Target, a DUF2188 domain-containing protein from Pseudomonadaceae: MQAYFVIWSGEHCQYWMEDSYGYTSNINHAGFFSTDEAQQILSSAGADKQLELIEYQPNSLRLKLRDIRRSHV
Starting binder, a nanobody (VHH): QVQLQESGGGLVAAGGSLRLSCAASGNTDSIFFTGWYRQAPGKERELVASIVRGQGPDYADSVKGRFTISRDNAKNTVYLAMASLKPEDTAVYYCAAEAFADDSGPPPYIDVKQYWGQGTQVTVSS

The predicted pose of the binder on its target:
Amino acid sequence: MQAYFVIWSGEHCQYWMEDSYGYTSNINHAGFFSTDEAQQILSSAGADKQLELIEYQPNSLRLKLRDIRRSHV
Amino acid sequence: QVQLQESGGGLVAAGGSLRLSCAASGNTDSIFFTGWYRQAPGKERELVASIVRGQGPDYADSVKGRFTISRDNAKNTVYLAMASLKPEDTAVYYCAAEAFADDSGPPPYIDVKQYWGQGTQVTVSS
């Protein structure tokens, strides 16, 4: 199972939505991005965007409660 | 909170088909992952098929080409269509969902909760 990312904009203090629908402060509306999508976004984004990628890895068996972990800047 | 109810299990001959259903209720907007797990006697529970919000489905190698996961958003229901069933597919099948917690903190402290159904037995006879 592959990893996915939620993207936080420090510039806007909001989460990215999928498919260029904009930003949201509600994490329930945040988009999920594949690793390939996240890598493409990082390669094209300027530092002024202040993007933080928060990795989600589907867990096959271990979690009764689980945190989404922050990726390296 | 989220509640999950599985249905559709039963006894089927080898080569047969079944469709499992997982109906979600409660705070379903918070769900971003739904998966089907199975556990055979004496074995560890394994993830066999899953959907992440906005992404295509994913499968374990052991079920690729035979199982199909799908979602009906209007019914808040996720299905597992199982075809070409084999005796080794015999297990209790569980639906699980992962959802953002109401008390999530700022981005580095986002909390996720996991919810499970009670399971449904699938038995494939030789």

Residues are numbered sequentially along each chain, not by an antibody scheme. The structures below are computed, and so is every change in binding: these are predictions, and nothing has been measured.

Look first at the site. The target offers a nonpolar surface built from W8, Y15, I27, I54 and L63, with Y4, F32 and Y56 nearby. Around it lie polar and charged features: the acids E18 and E37, exposed backbone at N28, A30 and F32, and a loop running from Q57 to L61. The starting nanobody meets this surface with all three CDRs and some framework. In CDR1, binder F32 and F33 lie against target Y56. In CDR2, binder R53 and Q55 hydrogen-bond to target backbone. In CDR3, binder F100, P107 and I110 cover the nonpolar patch while binder E98 bonds to target Y56. Each candidate below is compared with the working design, the best one so far.

The first candidate combines Q55A, I110D and K113Y. In the working design, binder Q55 touches target Y4 and hydrogen-bonds to E37 and to the backbone of F32. Binder I110 sits among target Y15, I27 and I54, and binder K113 has no lasting contact. Variant Q55A/I110D/K113Y is annotated as strongly affinity-lowering, by prediction, and the working design is kept. The model gives no trustworthy placement for the new side chains, so there are no new contacts to read. A likely contributor is the negative charge that D110 would bring to a nonpolar pocket, but the three mutations are not separated.

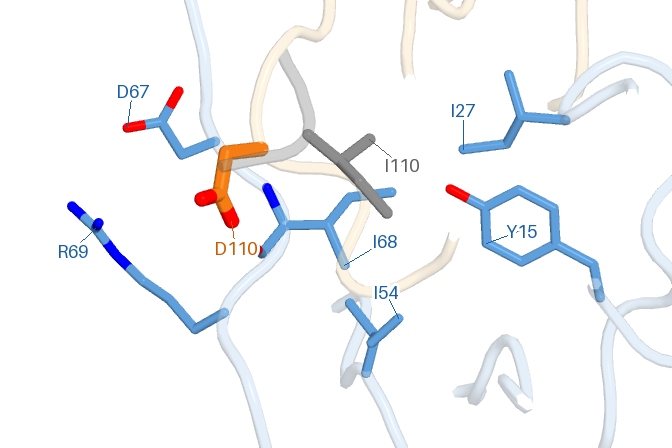
Close-up of I110D laid onto the earlier design's pose, with the old side chain in gray, the new one in orange and target residues Y15, I27, I54, D67, I68 and R69 in blue. Only one of the repeated predictions is pictured each time, with dashes for its possible hydrogen bonds; only those that persist from model to model count as bonds in the text.

Next come F32Y, I110M and K113H. Binder F32 lies against target F32 and Y56, binder I110 fills the same nonpolar pocket as before, and K113 is still without a steady partner. The F32Y/I110M/K113H variant is predicted to engage the target far less strongly than the working design does, so nothing carries forward. Once more the complex cannot be placed reliably. The mutations look mild on paper, and the contacts do not explain so large a predicted loss.

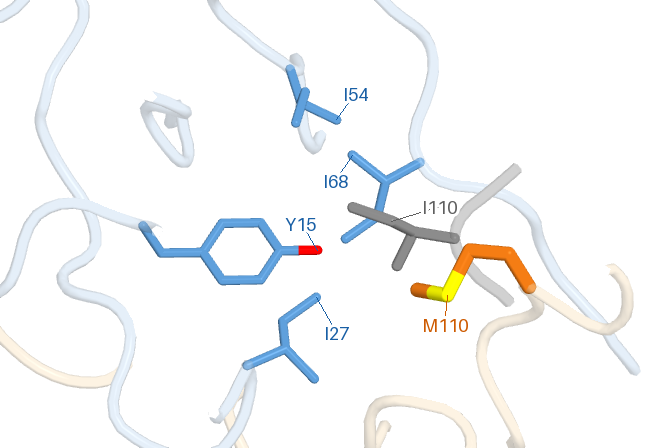
Close-up of I110M laid onto the earlier design's pose, with target residues Y15, I27, I54 and I68.

The third candidate carries D103E, V112I and Q114M, all in CDR3. Binder D103 has no steady contact, V112 only grazes target L65 and R66, and Q114 only grazes L63 and K64. Carrying these three, the binder is expected to attach to the target with about equal firmness, and the working design stays as it was. I112 now rests on target R62 and L63, while E103 and M114 find no lasting partner. A small gain in contact at the rim may simply be worth little here.

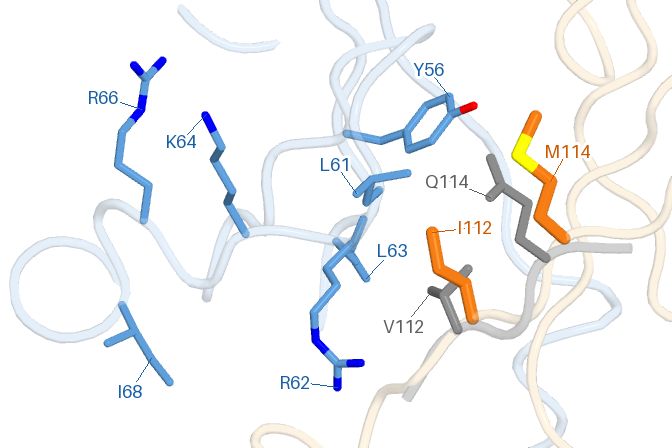
Close-up of V112I and Q114M, with target residues Y56, L61, R62, L63, K64, R66 and I68.

Now take F32I, Q55K and G105L together. Binder F32 lies on target F32 and Y56; Q55 touches Y4 and bonds to E37 and to the backbone of F32; G105 touches nothing steadily. In the presence of F32I/Q55K/G105L, binding to the target appears enhanced in the prediction, and this candidate becomes the working design. I32 keeps both aromatic partners, and L105 remains without contact. K55 packs on target Y4 and F32, keeps a bond to the backbone of F32 and forms a salt bridge with E18. The whole pose also shifts, and some contacts made by binder F33, D58 and E98 are lost. Pairing a positive lysine with an acidic target residue plausibly helps, though the credit cannot be assigned to it alone.

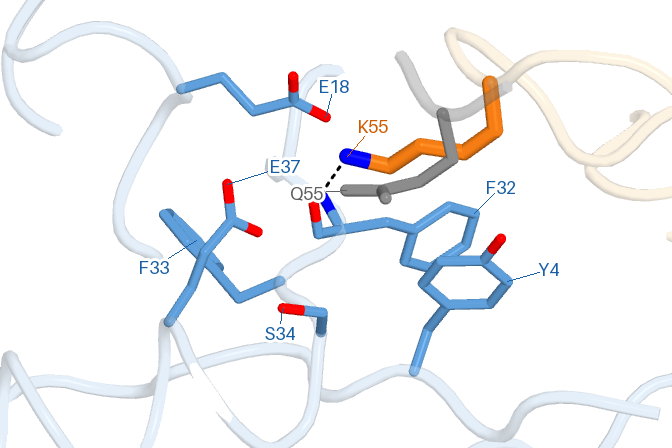
Close-up of Q55K, with target residues Y4, E18, F32, F33, S34 and E37.

From this new base, the next candidate tries K55L, P107W and D111Y. Binder K55 holds the salt bridge to target E18, P107 rests on W8, and D111 just grazes L63. With K55L/P107W/D111Y, the predicted affinity of the binder for the target falls, and the working design is unchanged. L55 still packs on target Y4 and F32 and adds F33, but its salt bridge and hydrogen bond are gone. W107 leaves W8 for I54 and L65, and Y111 gains nothing steady. One reading is that nonpolar leucine cannot replace the charge pairing with E18.

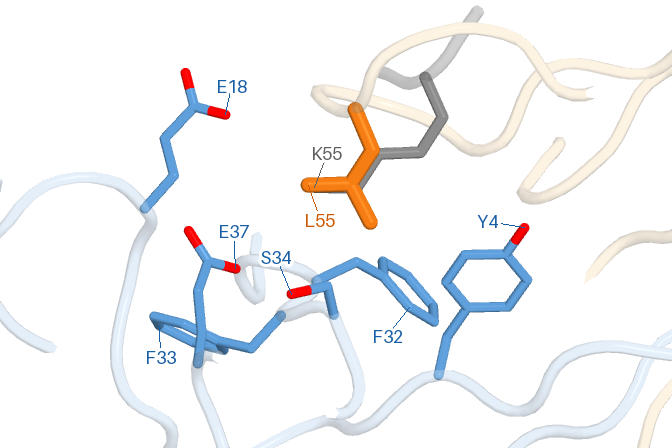
Close-up of K55L, with target residues Y4, E18, F32, F33, S34 and E37.

Attention moves to CDR1 with D29F, S30D and F33L. Binder D29 and S30 both graze target N28, while F33 sits against P58 and N59. Variant D29F/S30D/F33L is annotated as strongly affinity-lowering, again as a prediction, so the working design holds. No dependable pose emerges, and the contacts of the new residues stay unknown. Exchanging the broad aromatic ring of F33 for a smaller leucine may cost packing, but the other two mutations could matter as much.

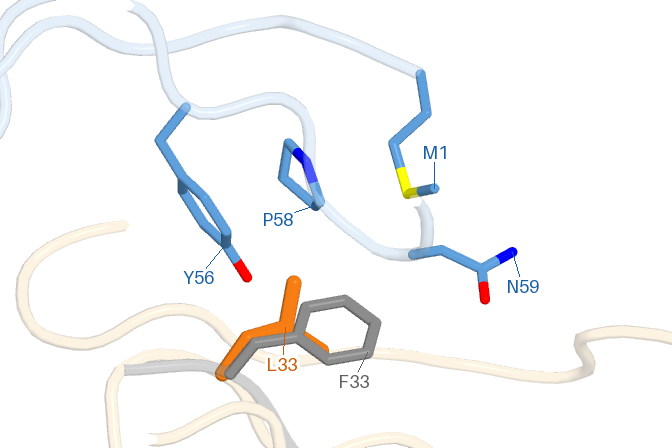
Close-up of F33L laid onto the earlier design's pose, with target residues M1, Y56, P58 and N59.

The next candidate has I32F, K55V and Q114M. I32 lies on target F32 and Y56, K55 pairs with E18, and Q114 now rests on L61. The I32F/K55V/Q114M variant is predicted to engage the target far less strongly than the working design, which is retained. F32 of the binder recovers the same two aromatic contacts. V55 keeps target Y4 and F32 but loses the salt bridge and the backbone bond, and M114 only grazes R62 and L63. Binder Y37 also gives up its hydrogen bond to target N59. As with leucine, valine has no charge to offer E18, which may explain part of the drop.

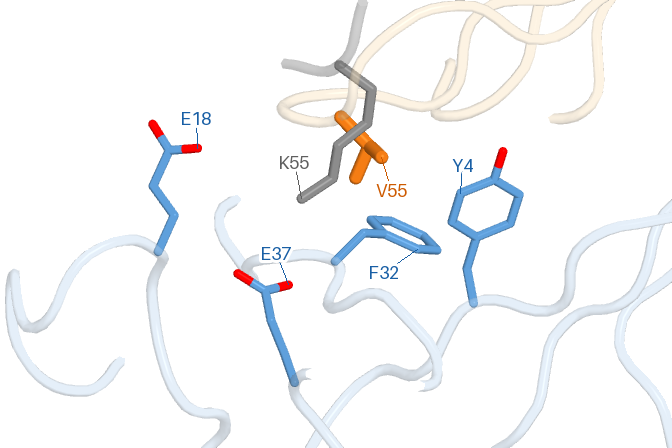
Close-up of K55V, with target residues Y4, E18, F32 and E37.

Three CDR3 mutations follow: L105A, P106K and V112I. Binder L105 and P106 have no steady contact, and V112 packs on target Y56 and L63. Carrying L105A/P106K/V112I, the binder is predicted to attach to the target more firmly, and the candidate becomes the working design. The backbone of A105 now hydrogen-bonds to target Y15, K106 lies against W8, and neighboring P107 adds contact with Y15. I112 keeps the partners V112 had. The added contacts around W8 and Y15 fit the gain, though no single mutation can claim it.

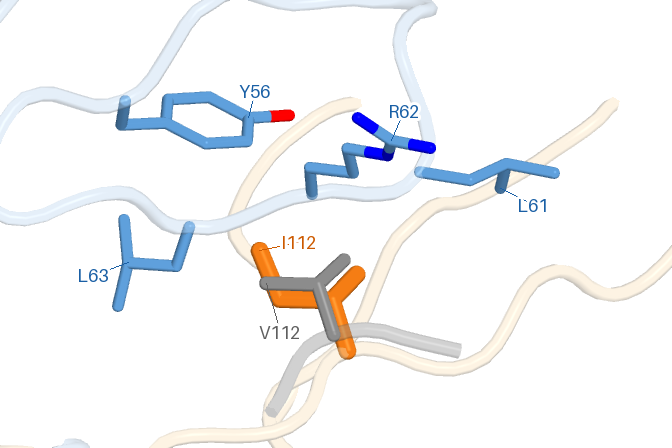
Close-up of V112I, with target residues Y56, L61, R62 and L63.

On that base, K55V, S104G and A105G are combined. K55 now forms salt bridges with both target E18 and E37, S104 grazes S25, and the backbone of A105 bonds to Y15. In the presence of K55V/S104G/A105G, binding to the target appears greatly diminished in the prediction, and the working design remains. V55 packs on target Y4, F32 and F33 without any charge pairing. G104 and G105 make only glancing contacts, and the bond to Y15 disappears. Binder D103 also loses its backbone bond to target I27. Losing the lysine's charge is one plausible cost among several.

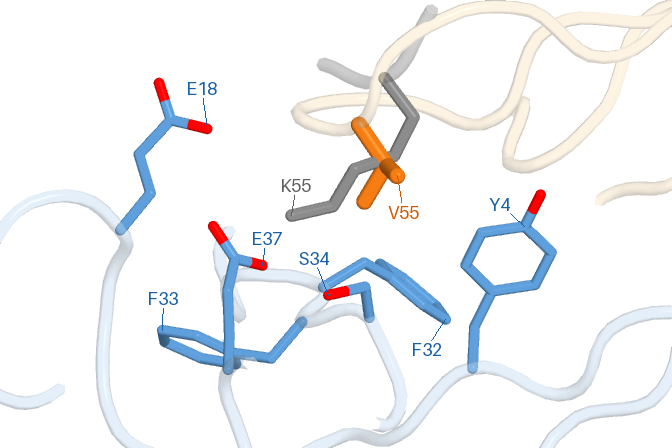
Close-up of K55V, with target residues Y4, E18, F32, F33, S34 and E37.

Consider I32V, R53F and D103L. I32 packs on target F32 and Y56. The side chain of R53 bonds to the backbone of N28 and A30, and D103 touches N26 while its backbone bonds to that of I27. With I32V/R53F/D103L, the predicted affinity of the binder for the target falls, and nothing carries forward. V32 keeps its partners, and L103 keeps the backbone bond but packs on target N28 instead of N26. F53 merely grazes N28 and F32. Phenylalanine's side chain cannot hydrogen-bond as arginine's does, which may account for some of the loss.

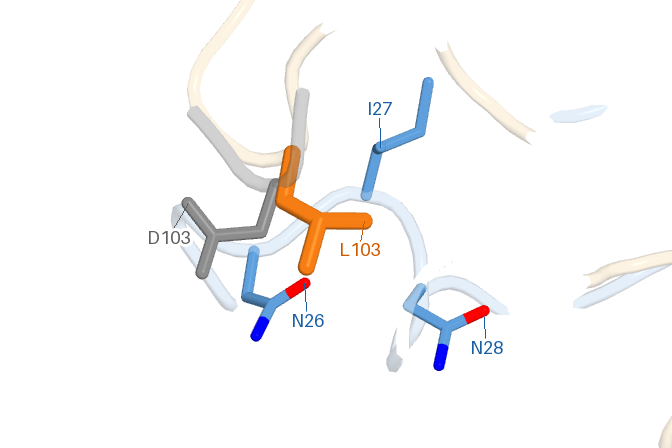
Close-up of D103L, with target residues N26, I27 and N28.

The next candidate puts proline at two places, D103P and K106P, alongside Q114M. D103 has the contacts just described, K106 lies on target W8, and Q114 rests on L61. Variant D103P/K106P/Q114M is annotated as roughly affinity-preserving, by prediction, and the working design is kept. P103 still makes the backbone bond to target I27, though it no longer packs on N26. P106 still covers W8, and M114 still covers L61. With most of these contacts surviving, little net change is reasonable.

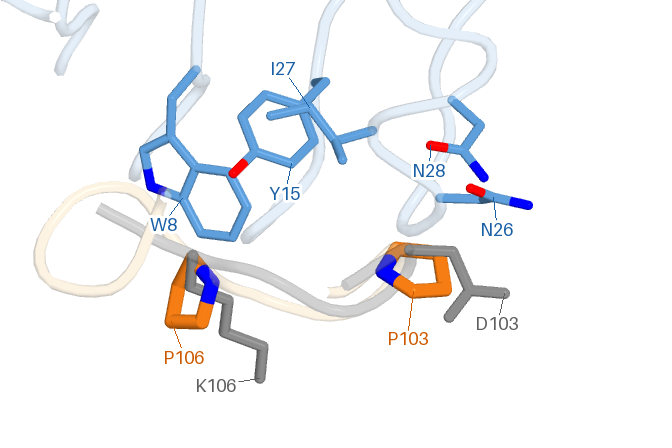
Close-up of D103P and K106P, with target residues W8, Y15, N26, I27 and N28.

A single mutation is more instructive: E98I. The side chain of binder E98 hydrogen-bonds to target Y56 and to the backbone of N59, and it packs on N59 and L61. The E98I variant is predicted to engage the target far less strongly than the working design, which stays in place. I98 packs on target Y56 and L61 but makes no hydrogen bonds, and binder Y37 loses its own bond to N59. Since E98I acts alone, the predicted loss belongs to it, and the likely cause is replacing a polar, charged side chain with one that can only pack.

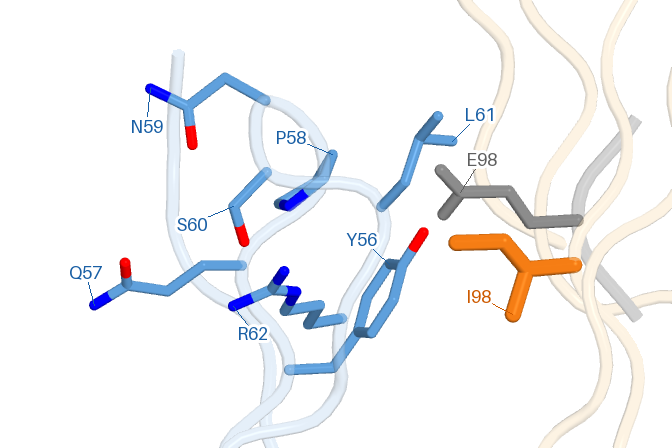
Close-up of E98I, with target residues Y56, Q57, P58, N59, S60, L61 and R62.

Now D29I, R53F and P107K are tried together. D29 grazes target N28, R53 bonds to the backbone of N28 and A30, and P107 nestles against W8, Y15 and I54. Carrying D29I/R53F/P107K, the binder is expected to attach to the target far less firmly, so the working design is unchanged. The new side chains have no reliable placement. A lysine at 107 would put positive charge against a largely nonpolar patch, a plausible but unisolated cause.

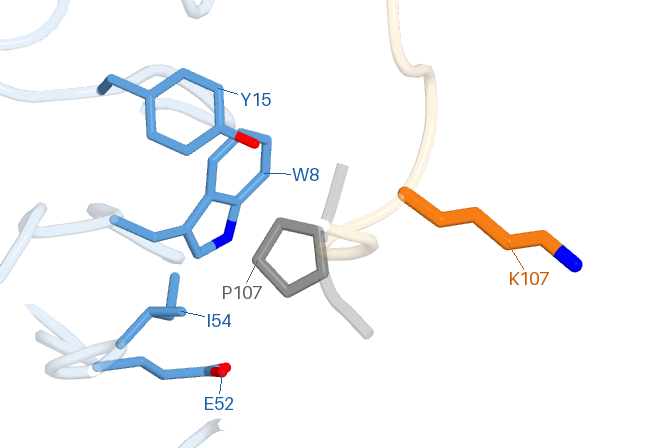
Close-up of P107K laid onto the earlier design's pose, with target residues W8, Y15, E52 and I54.

Another single mutation is S30R, at a CDR1 position where the small serine just grazes target N28. In the presence of S30R, binding to the target appears greatly diminished in the prediction, and the working design holds. The model cannot settle on a pose. The likely reason is size: arginine is far bulkier than serine and may not fit so close to the target.

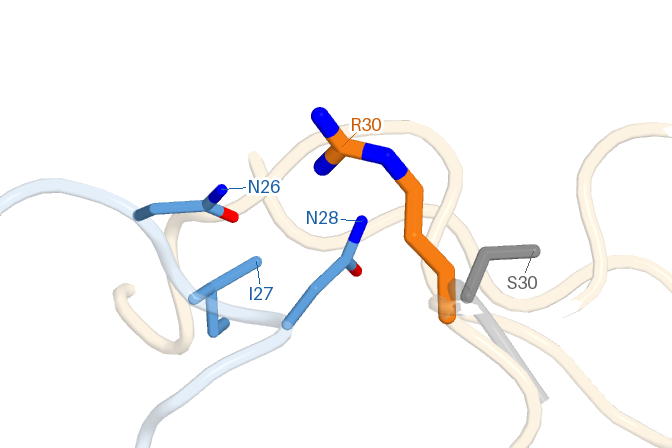
Close-up of S30R laid onto the earlier design's pose, with target residues N26, I27 and N28.

V52I, F100E and I112E come next. Binder V52 packs on target Y4, F32 and P58; F100 on I27, F32 and L63; I112 on Y56 and L63. With V52I/F100E/I112E, the predicted affinity of the binder for the target falls sharply, and the mutations are dropped. No pose can be relied on. Two negative charges replacing nonpolar side chains in nonpolar surroundings offer a ready explanation, although their separate effects are unknown.

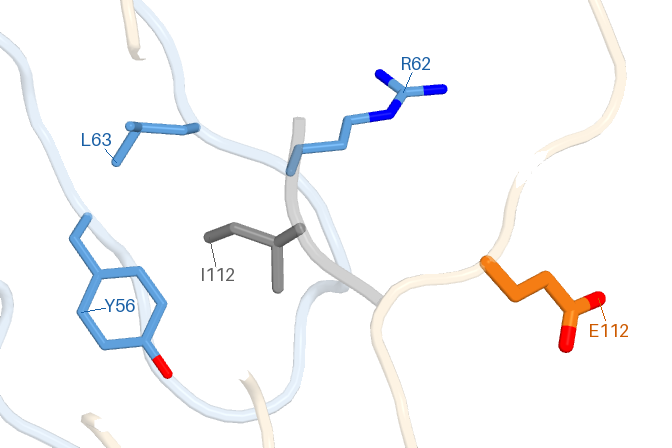
Close-up of I112E laid onto the earlier design's pose, with target residues Y56, R62 and L63.

The next candidate joins I32F, I110V and Q114E. I32 covers target F32 and Y56, I110 reaches Y15, I27, I54 and L63, and Q114 rests on L61. Variant I32F/I110V/Q114E is annotated as affinity-lowering, by prediction, and the working design remains. F32 of the binder and E114 keep the old partners at their positions. V110 retains I27 and picks up L65, but loses Y15, I54 and L63. Valine is shorter than isoleucine and may fill this pocket less well.

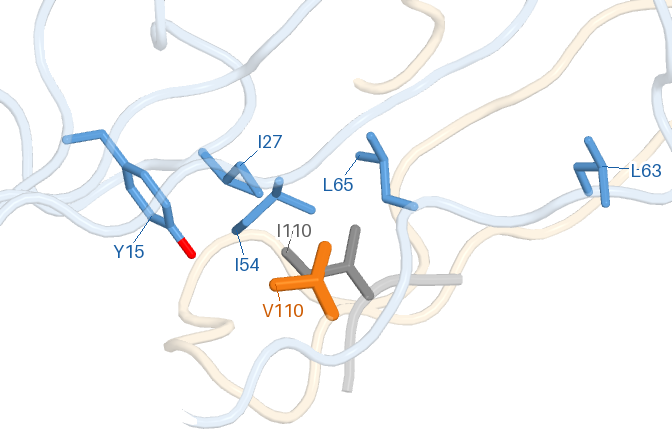
Close-up of I110V, with target residues Y15, I27, I54, L63 and L65.

S50R is tested alone, at a CDR2 position where serine only brushes target M1. The S50R variant is predicted to engage the target far less strongly than the working design, which is kept. Yet R50 gains contacts: it packs on target M1 and P58 and bonds to the backbone of Q2. Meanwhile binder Y37 loses packing on N59, and V52 loses F32 and P58. The bulk of arginine probably disturbs its neighbors, so new contacts are not always a net gain.

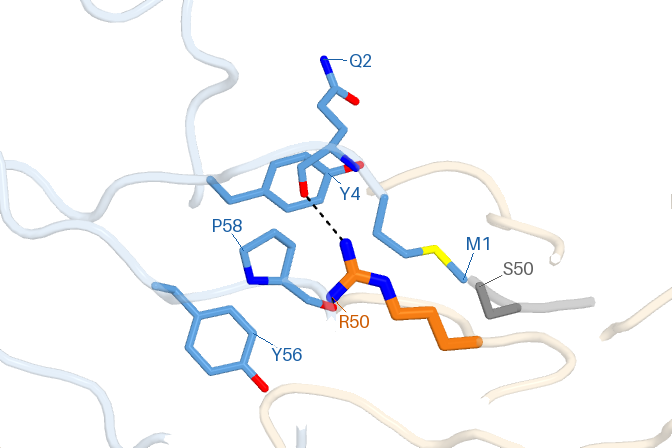
Close-up of S50R, with target residues M1, Q2, Y4, Y56 and P58.

K55L, P107Y and I110V are then combined. K55 pairs with target E18 and E37, P107 packs on W8, Y15 and I54, and I110 fills the pocket between Y15, I27, I54 and L63. Carrying K55L/P107Y/I110V, the binder is predicted to attach to the target far less firmly, and the working design stays. L55 keeps only target Y4 and F32, Y107 loses I54, and V110 is left with I27. Lost charge pairing at 55 is a likely part of the cost, alongside the thinner packing in CDR3.

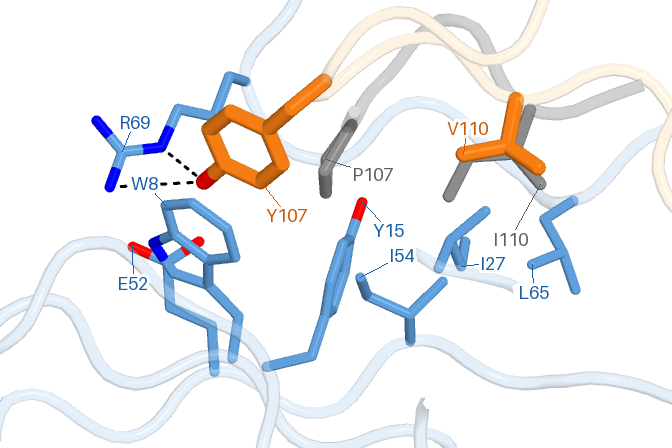
Close-up of P107Y and I110V, with target residues W8, Y15, I27, E52, I54, L65 and R69.

The last candidate is D103E alone. D103 packs on target N26, and its backbone bonds to that of I27. In the presence of D103E, binding to the target appears enhanced in the prediction, and the candidate is adopted. E103 keeps both contacts and adds a side-chain hydrogen bond to N26. Glutamate is one carbon longer than aspartate, which may provide the needed reach. The same mutation found no steady contact in the original setting, so its value seems to depend on how the loop sits.

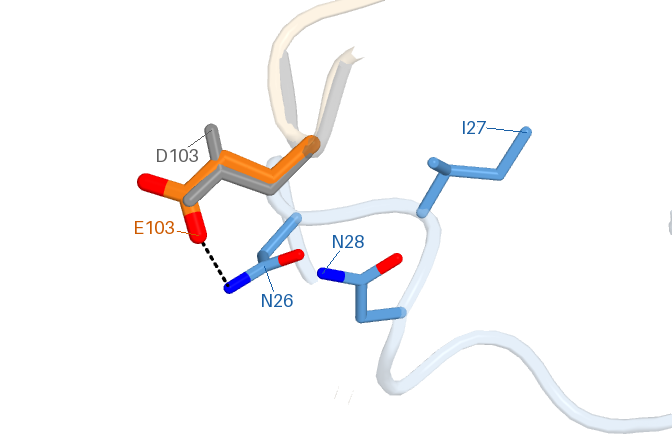
Close-up of D103E, with target residues N26, I27 and N28.

That candidate is the overall best, predicted to bind far better than the starting nanobody. It differs by F32I, Q55K, D103E, G105A, P106K and V112I.
Final binder: QVQLQESGGGLVAAGGSLRLSCAASGNTDSIIFTGWYRQAPGKERELVASIVRGKGPDYADSVKGRFTISRDNAKNTVYLAMASLKPEDTAVYYCAAEAFADESAKPPYIDIKQYWGQGTQVTVSS

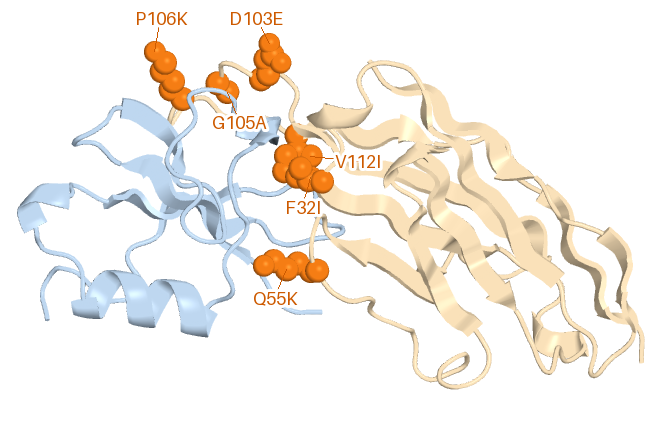
The whole final complex, with the target in pale blue, the binder in pale orange and the side chains that differ from the start as orange spheres.

What does this target want from a binder? The predictions favor a nonpolar CDR3 center, with I110 among target Y15, I27, I54 and L63, P107 beside W8, and F100 and I112 close by. Every replacement tried at 110 or 107 accompanies a predicted loss, always in company, so caution is wiser than certainty. Acids at 100, 110 and 112 are best avoided.

Around that center, the predictions favor well-placed polar groups. Position 98 wants glutamate, the clearest lesson because E98I was tested alone. Position 55 favors lysine facing target E18 and E37; leucine and valine there always accompany losses. R53 looks worth keeping for its bonds to the backbone of N28 and A30. Position 103 favors glutamate in the final setting, where it reaches N26, and proline seems tolerated.

Small residues belong at 30 and 50, since arginine at either is predicted to be very costly by itself. Position 32 accepts a nonpolar side chain, with isoleucine in the best design, but its contacts do not explain a preference over phenylalanine or valine. Position 114 appears more forgiving: methionine there twice accompanies little change. The broader habit to learn is to match each side chain to its patch of target, and to ask what a new contact displaces before counting it as a gain.